The target was a ubiquitin-like domain-containing protein from Morchella.

Target sequence: MDVKPDIKPKTIAPGAPLTIIVRSQQHGELAFKIKSSAPFYKVANAYCKTKGINPSSVRFHSDGVRLVNDKTIAELDLEPEEDEDGLKVYIEAFLEQVGGDGGRCSKY

Starting antibody Fv: VH: EVQLLESGGGLVQPGGSLRLTCATSGFNLSISALSWVRQAPGKGLEWVSSYNGLSGRTYYADSVKGRFTISRDNSKSTLSLHMNSLRAEDSALYFCAKDPRNSFPSRGFDSWGQGTLVTVSS VL: DIQMTQSPSTLSASVGDRVTITCRASQSIIFYLAWYQQKPGKAPKLLIYTINNLQSGVPSRFSGSGSGTEFTLTISSLQPDDFATYYCQHAVGGILTFGQGTKVEIK

Co-folded model of the target and the binder:
């Protein structure tokens, strides 16, 4: 039997409810229950505020790809996984460089 | 208990084709991420391909793109690697490996099969 | 793509020695770095995940550290069971890269 060509489906539908796990080595993790239509900066800002982190010193990645603050969660094309509690995605927070590019806790 | 068992290896001529199969048990394959990793005799480990179970996304090393296709059959609880246009440098022991997360990549492979040997020789 | 280079390629050591193996990335990496042990004729065994987390069932004499482009696996007091080949592995964007391996031999 021939193997069918792989099709890259959208991983997270717009507006879908999901859990976002944001974690770092230094400050631990938080879980956010949110809709994928929400802008990512809401998650980034909430993490920084809750953990007491200077927004200018943080960058966010998922699976090694820097995240852009002005996109919705659905637009980021994140890789989902599923468990008994539903859909979730993992985001990594790094506190190393002031003025780094991409997915940082900007302006708030 | 996670179990992975590879089969389908053998001797094949250059330019030939072969299908490797990883029989799985002890976990929900339909949402799991699995990979193929190979090791040429006396050489190091080389990642070949991955399948993300929930999203259906597939990934390939540059050395095999266009020649190898990874696929999954949930009804048979198997992962397959279809290998075409085989070359001498594809000769290796091929392992099936599993990451404990359901999406890929995050942690590393904590479960491995014993491997199936592919020899490409004239 | 990111290349992973291990050093040394071969290391001779005695039981009780502190052993350090280095894995260097061609560009800065963030999080998903793992270490494996492999003995002849066997599948690899995961030791360390996400830079510095010890896998369940792995002895505490193994540890991982590093950031940026340089990462280490340390065995604090080498035991007879630790003579093996060790690999680092990085994962990003669905692409995985192994280091070329470090063989730890008895002196």
């Amino acid at each position: 039997m021939d193997v069918k060509p792989d099709i890259k489906p959208k991983t997270i539908a717009p507006g879908a409810p999901l859990t976002i796990i944001v974690r770092s080595q230094q400050h631990g993790e938080l879980a956010f229950k949110i809709k994928s239509s929400a802008p990512f900066y809401k998650v980034a800002n909430a993490y920084c505020k809750t953990k007491g982190i200077n927004p200018s010193s943080v960058r966010f990645h998922s699976d090694g790809v820097r995240l852009v603050n002005d996109k919705t969660i659905a637009e980021l094309d994140l890789e989902p996984e599923e468990d008994e509690d539903g859909l979730k995605v993992y985001i990594e927070a790094f506190l190393e460089q002031v003025g780094g590019d991409g997915g940082r806790c900007s302006k708030y | 208990e996670v179990q992975l068992l590879e089969s389908g290896g053998g001797l094949v001529q250059p330019g030939g084709s072969l299908r490797l199969t990883c029989a799985t048990s002890g976990f929900n394959l339909s949402i799991s991420a699995l990979s193929w990793v190979r090791q040429a005799p006396g050489k190091g480990l080389e990642w070949v391909s991955s399948y993300n179970g929930l999203s259906g996304r597939t990934y390939y090393a540059d050395s095999v793109k266009g020649r190898f296709t990874i696929s999954r059959d949930n009804s048979k609880s198997t992962l397959s690697l279809h290998m075409n246009s085989l070359r001498a440098e594809d000769s290796a022991l091929y392992f099936c490996a599993k990451d404990p997360r359901n999406s890929f990549p995050s942690r590393g492979f904590d479960s491995w099969g014993q491997g199936t040997l592919v020899t490409v020789s004239s | 793509d990111i290349q992973m280079t291990q050093s040394p390629s071969t290391l001779s050591a005695s039981v009780g020695d502190r052993v350090t193996i280095t894995c260097r990335a061609s560009q800065s990496i963030i999080f998903y770095l793992a270490w494996y042990q492999q003995k002849p004729g066997k599948a690899p065994k995961l030791l360390i995940y996400t830079i510095n987390n010890l896998q369940s069932g792995v002895p505490s004499r193994f540890s991982g550290s590093g950031s940026g482009t340089e990462f280490t696996l340390t065995i604090s007091s080498l035991q007879p069971d630790d003579f093996a080949t060790y690999y680092c592995q990085h994962a990003v964007g669905g692409i995985l890269t192994f280091g070329q391996g470090t063989k730890v031999e008895i002196k």

All structures and binding effects described here were predicted by computation, and none was measured.

The first variant carried H:L54->W (H: and L: mark the heavy and light chains, each numbered sequentially; target residues have no prefix). In CDR-H2, the leucine lay against P80, E81 and E82. The modelled interaction got stronger, and this variant became the incumbent, the best design so far. Tryptophan kept P80 and E82, reached K10, T11, I12 and L87, and hydrogen-bonded to E82, although H:S103 lost its hydrogen bond to E81. The broad indole ring probably spanned loops that leucine was too small to bridge.

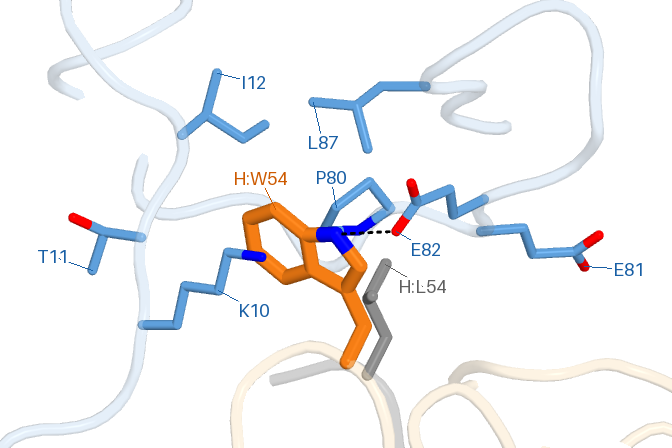
H:L54->W beside K10, T11, I12, P80, E81, E82 and L87, with the old side chain gray, the new one orange and target residues blue. Here and below, any dashes link polar atoms that lie close in one sampled model; the description keeps to bonds found in a majority of the models.

Next came H:T58->W + H:R101->Y + L:G93->K. H:T58 had no steady contact. H:R101, in CDR-H3, formed a salt bridge with E81 while lying near the like-charged R23, and L:G93, in CDR-L3, shared a backbone hydrogen bond with D63. The combination was expected to reduce affinity sharply. No reliable pose emerged, so the loss could not be traced to any one swap.

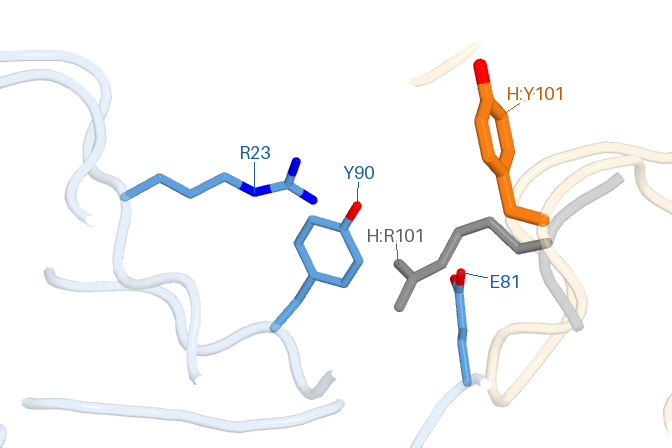
H:R101->Y near R23, E81 and Y90, overlaid on the earlier pose.

H:S55->E + H:R101->V changed the same arginine along with a CDR-H2 serine whose backbone hydrogen-bonded to that of K10. The modelled interaction became much weaker, again without a dependable pose. Glutamate may have been repelled by nearby E79, and valine could not form the salt bridge to E81, but the two effects were not separated.

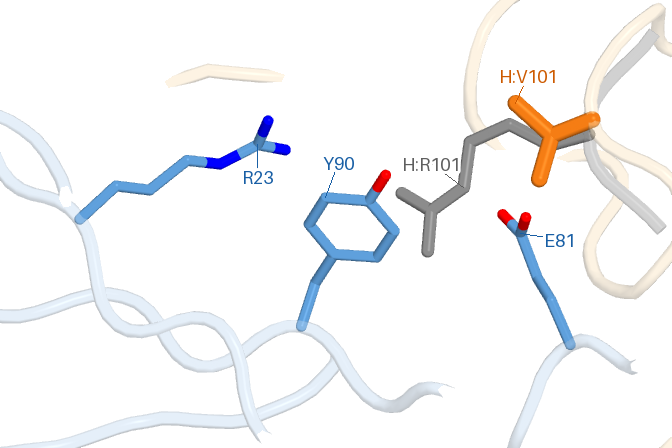
H:R101->V near R23, E81 and Y90, overlaid on the earlier pose.

H:S55->N altered only the serine paired with the K10 backbone. Predicted affinity fell steeply, and the complex could not be placed with confidence. Since asparagine is neutral and has the same backbone groups, a shortage of room was a plausible cause, and one that would apply to glutamate too.

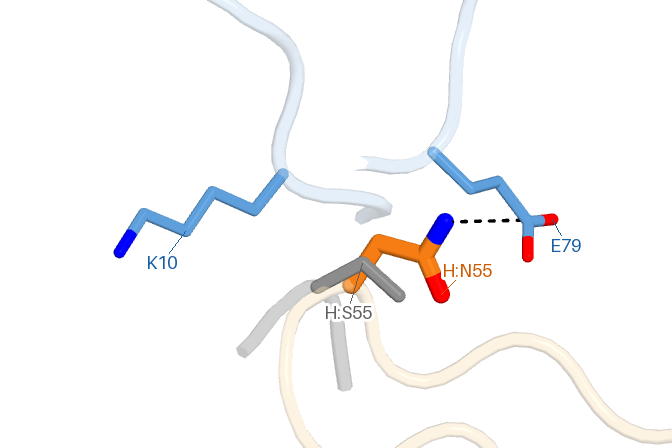
H:S55->N beside K10 and E79.

In H:P105->R + L:I30->V, the CDR-H3 proline had rested on D63, and the CDR-L1 isoleucine on H61 and F94. The pair was expected to enhance affinity and became the incumbent. The pose shifted: arginine added a salt bridge to D63, valine lay against Q25 and F94, and L:F31 gained contact with S24 and Q25. Pairing a positive side chain with D63 was an appealing explanation, though the light-chain repacking could also have contributed.

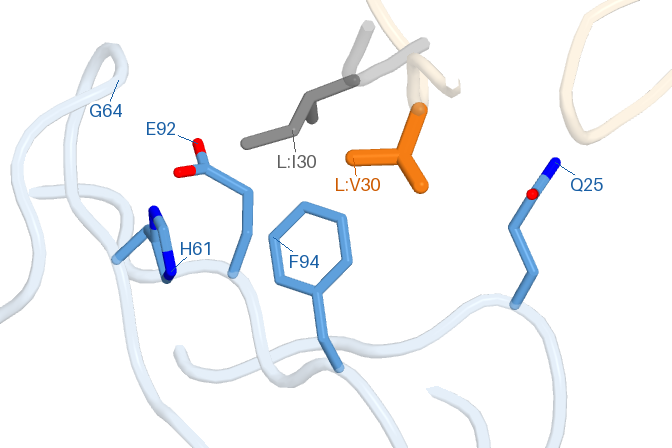
L:I30->V among Q25, H61, G64, E92 and F94.

L:G93->P replaced a glycine whose backbone hydrogen-bonded to both the backbone and the side chain of D63. The modelled interaction got weaker, and the incumbent stayed. Proline merely lay against D63, while H:N102 gained contact with E81. Proline has no backbone NH to donate, and in this pose the new packing apparently did not make up for the lost hydrogen bonds.

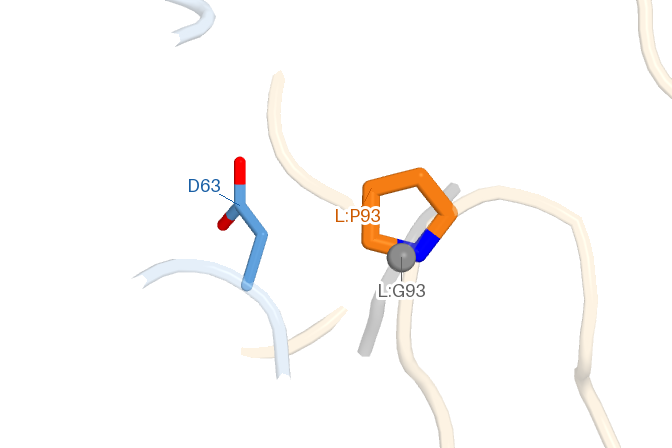
L:G93->P beside D63.

H:W54->L + L:V92->K restored leucine at the site bridging K10–I12 and P80–L87, and replaced a CDR-L3 valine that touched D63. A large drop in affinity was predicted, with no trustworthy pose. Giving up the indole probably cost something, but the starting design had adopted a pose with leucine, so the lysine or the changed surroundings may have mattered as well.

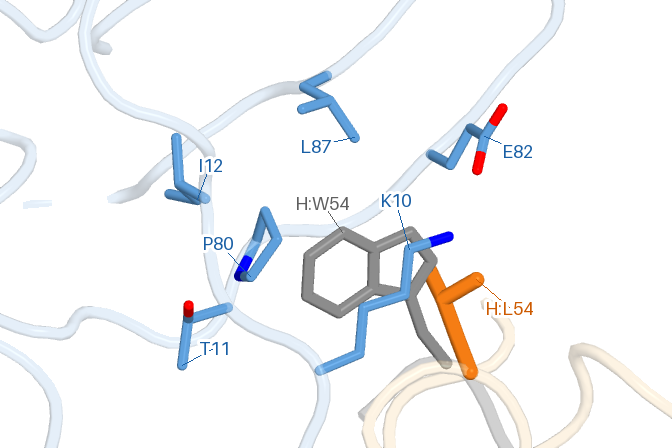
H:W54->L near K10, T11, I12, P80, E82 and L87, overlaid on the earlier pose.

L:A91->S changed a CDR-L3 residue with no steady target contact. Predicted affinity stayed about the same, and the swap was not kept. Serine found no partner on the target either, and the backbone-to-backbone hydrogen bond between L:G93 and D63 disappeared without evident cost.

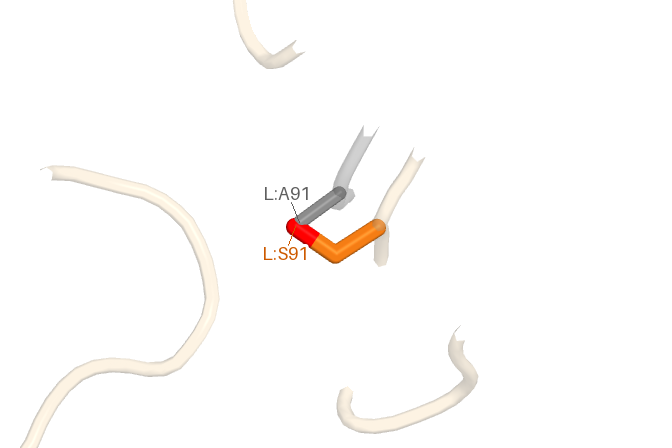
L:A91->S, with no target residue close enough to draw.

The next variant was H:W54->Y + H:R57->S + H:N102->H. Besides the bridging tryptophan, it replaced a CDR-H2 arginine that lay against P9 and E79 and formed salt bridges with D77 and E79, and a CDR-H3 asparagine that grazed P80, E81 and E82. The modelled interaction got far weaker, and no pose was well defined. Shrinking the ring while removing a positive charge from an acidic patch may have undermined the CDR-H2 contact, although the histidine's share was unknown.

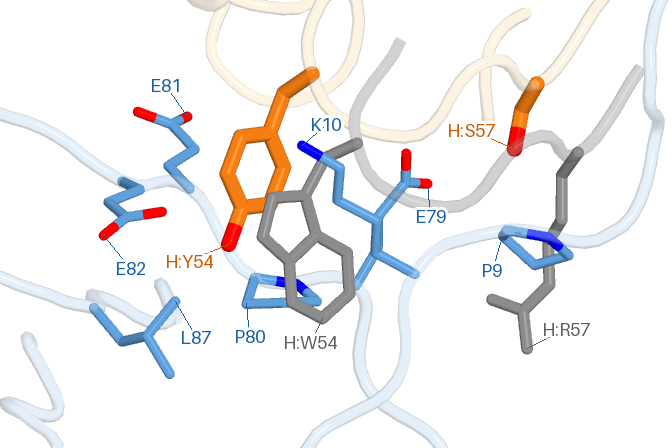
H:W54->Y + H:R57->S near P9, K10, E79, P80, E81, E82 and L87.

L:I29->N + L:N52->S + L:G94->K made a swap in each light-chain CDR. The first two residues had no steady contacts, and the glycine only brushed D63. This variant was expected to enhance affinity and took over as the incumbent. In a shifted pose, L:N29 hydrogen-bonded to R59 and the backbone of framework residue L:G66 to Q25, while L:V30 left F94 and L:F31 left Q25. Neither the serine nor the lysine held a steady contact. Asparagine's polar amide suited R59 and offered the most visible explanation, but it was not tested alone.

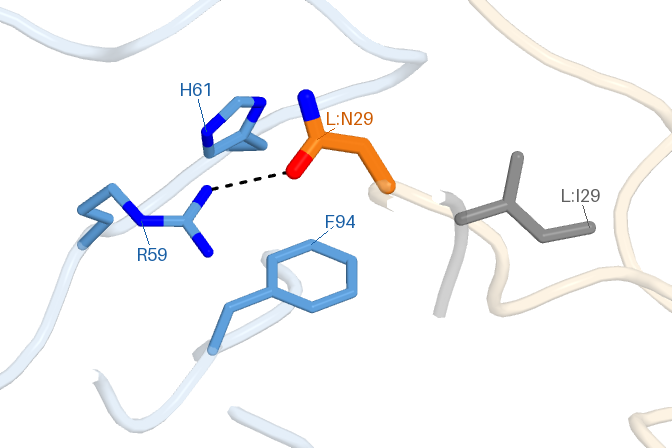
L:I29->N near R59, H61 and F94, with the old binder overlaid on the new pose.

H:W54->Y + H:R57->K tried chemically similar replacements for the bridging tryptophan and for the arginine held by P9, D77 and E79. The swaps were expected to reduce affinity and were dropped. Tyrosine retained K10, P80, E82 and L87 but lost T11, I12 and the hydrogen bond to E82, and lysine scarcely reached the acidic pair. Elsewhere, L:S28 gained hydrogen bonds to R59 and L:K94 a salt bridge to E79, while H:R19 lost one to D2. Aromatic character and positive charge alone seemed insufficient without the breadth of the indole and guanidinium groups.

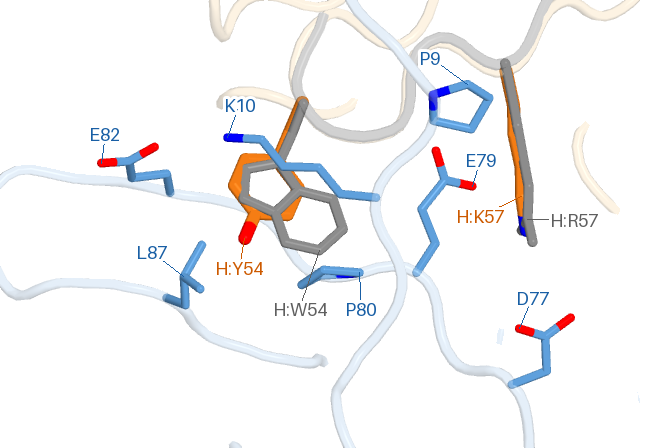
H:W54->Y + H:R57->K near P9, K10, D77, E79, P80, E82 and L87.

In H:R101->W + L:T50->P, the arginine, still close to R23, had formed a salt bridge with E81 and both packed against and hydrogen-bonded to Y90. The CDR-L2 threonine had just grazed R23. The modelled interaction weakened greatly. Tryptophan hardly touched E81, proline made no steady contact, and the pose moved. H:R105 lost its salt bridge to D63 and H:R19 its bridge to D2, although H:F104 met E81 and L:K94 paired with E79. Either the bulky ring or the rigid proline could have disturbed the fit.

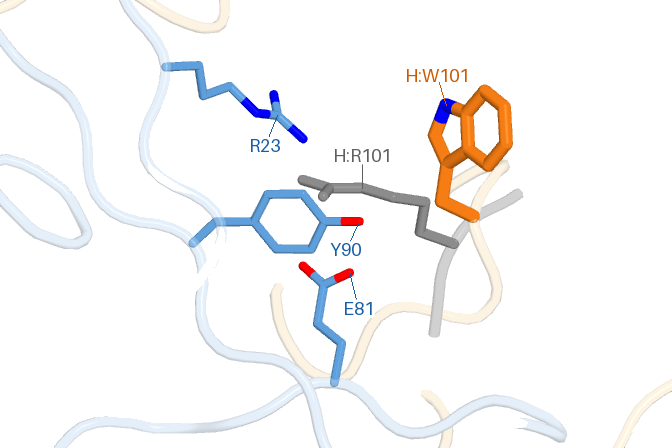
H:R101->W beside R23, E81 and Y90.

H:I31->L + H:R101->A replaced a CDR-H1 isoleucine that lightly touched E82, and the arginine engaging E81 and Y90. Predicted affinity was essentially unchanged, so the incumbent remained. Leucine made no steady contact, and alanine only brushed E81. The arginine's bonds thus appeared dispensable here, perhaps because repulsion from R23 offset them. The earlier losses with tyrosine, valine and tryptophan more likely reflected their shapes or the accompanying swaps.

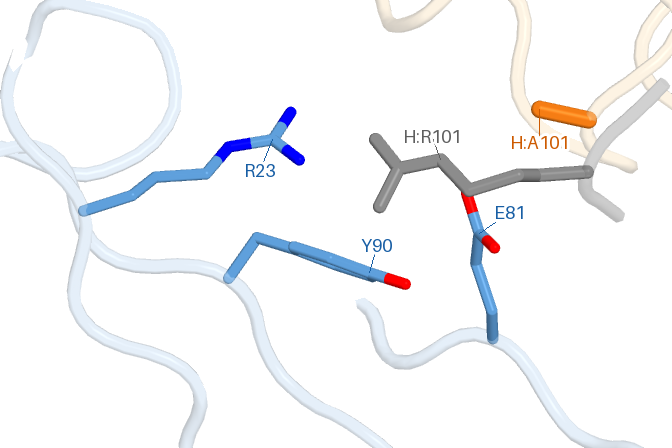
H:R101->A beside R23, E81 and Y90.

L:F31->Y + L:G93->P changed a CDR-L1 phenylalanine lying on R23, S24 and E92, and the CDR-L3 glycine, which by now only skimmed D63 and G64. The modelled interaction got stronger, making this the incumbent. Tyrosine kept the old contacts and added F94, while proline packed against D63 and E79. H:R105 also met Y90 and L:S28 hydrogen-bonded to R59, though the H:R19 salt bridge to D2 was lost. Proline had been unfavorable earlier, but this time the glycine had no hydrogen bonds to lose. That change of context may have let proline fit, or tyrosine may have supplied the whole gain.

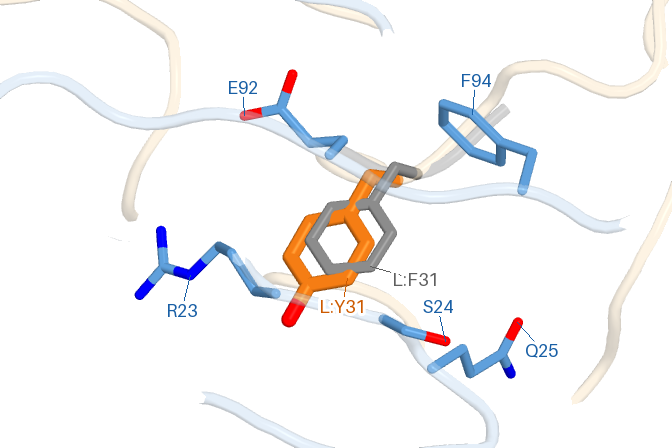
L:F31->Y among R23, S24, Q25, E92 and F94.

L:S28->D + L:K94->R replaced the CDR-L1 serine that hydrogen-bonded to R59 through backbone and side chain, and a lysine in faint contact with D63. Little change in affinity was expected, and neither swap was retained. Aspartate kept the backbone bond and formed a salt bridge with R59, arginine only grazed D63, G64 and V65, and H:R57 gained a hydrogen bond to the D77 backbone. Trading a hydrogen bond for a salt bridge may have brought little because burying a charge costs favorable contact with water.

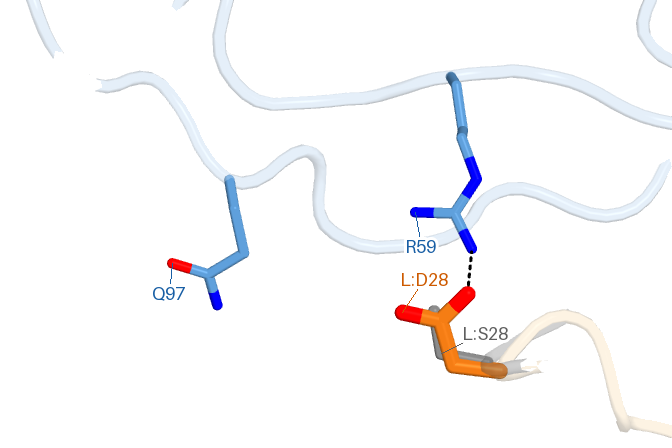
L:S28->D near R59 and Q97.

L:A91->S was then tried on this incumbent, where the alanine still had no steady contact. The modelled interaction again held level, and the swap was left out. H:R57 gained a hydrogen bond to the D77 backbone, but serine itself stayed clear of the target, which probably explained its neutrality.

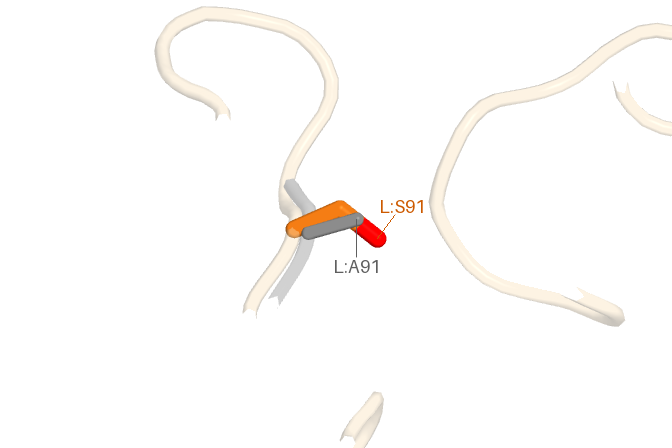
L:A91->S, with no target residue within drawing range.

The best design overall carried H:L54->W + H:P105->R + L:I29->N + L:I30->V + L:F31->Y + L:N52->S + L:G93->P + L:G94->K. Its interface was modelled with confidence, and it was expected to bind far more strongly than the starting antibody.

Final sequence: VH: EVQLLESGGGLVQPGGSLRLTCATSGFNLSISALSWVRQAPGKGLEWVSSYNGWSGRTYYADSVKGRFTISRDNSKSTLSLHMNSLRAEDSALYFCAKDPRNSFRSRGFDSWGQGTLVTVSS VL: DIQMTQSPSTLSASVGDRVTITCRASQSNVYYLAWYQQKPGKAPKLLIYTISNLQSGVPSRFSGSGSGTEFTLTISSLQPDDFATYYCQHAVPKILTFGQGTKVEIK

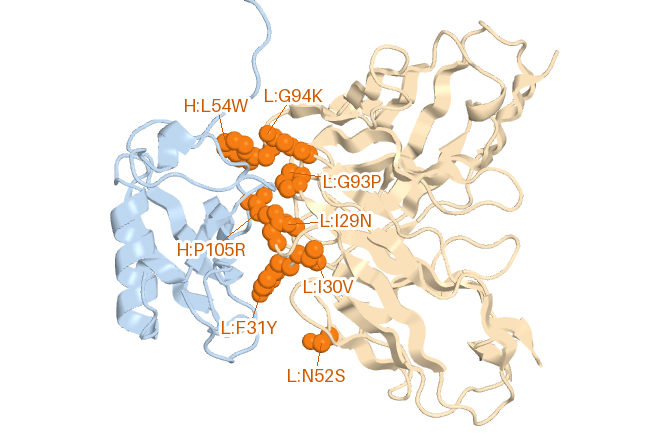
The final complex, with the target pale blue, the binder pale orange and side chains that differ from the start as orange spheres.

The predictions favored a CDR-H2 with a broad aromatic side chain at H:W54, bridging K10–I12 with P80, E82 and L87. This was the only gain isolated by a single swap. Beside it they favored the small H:S55, hydrogen-bonded to K10 and E79, and arginine at H:R57, paired with D77 and E79. In CDR-H3, H:R105 supplied a positive charge for D63 and packed against E79 and Y90, while H:N102 and H:S103 offered hydrogen bonds to E82 and E81. H:R101 also engaged E81, but alanine appeared to be tolerated there.

On the light chain, the preferred design placed small polar residues at L:S28 and L:N29, which ended up hydrogen-bonded to R59 and H61, respectively. Tyrosines at L:Y31 and L:Y32 covered the surface around R23 and E92, and the compact, nonpolar L:V92 and L:P93 rested on D63.

The predictions argued against enlarging H:S55, shrinking H:W54, or introducing proline where a backbone hydrogen bond was in use. With less certainty, because other swaps came along, they also disfavored replacing H:R57 or putting aromatic or branched residues at H:R101. Adding a hydroxyl away from the target, or a charge where a hydrogen bond already served, brought no predicted benefit.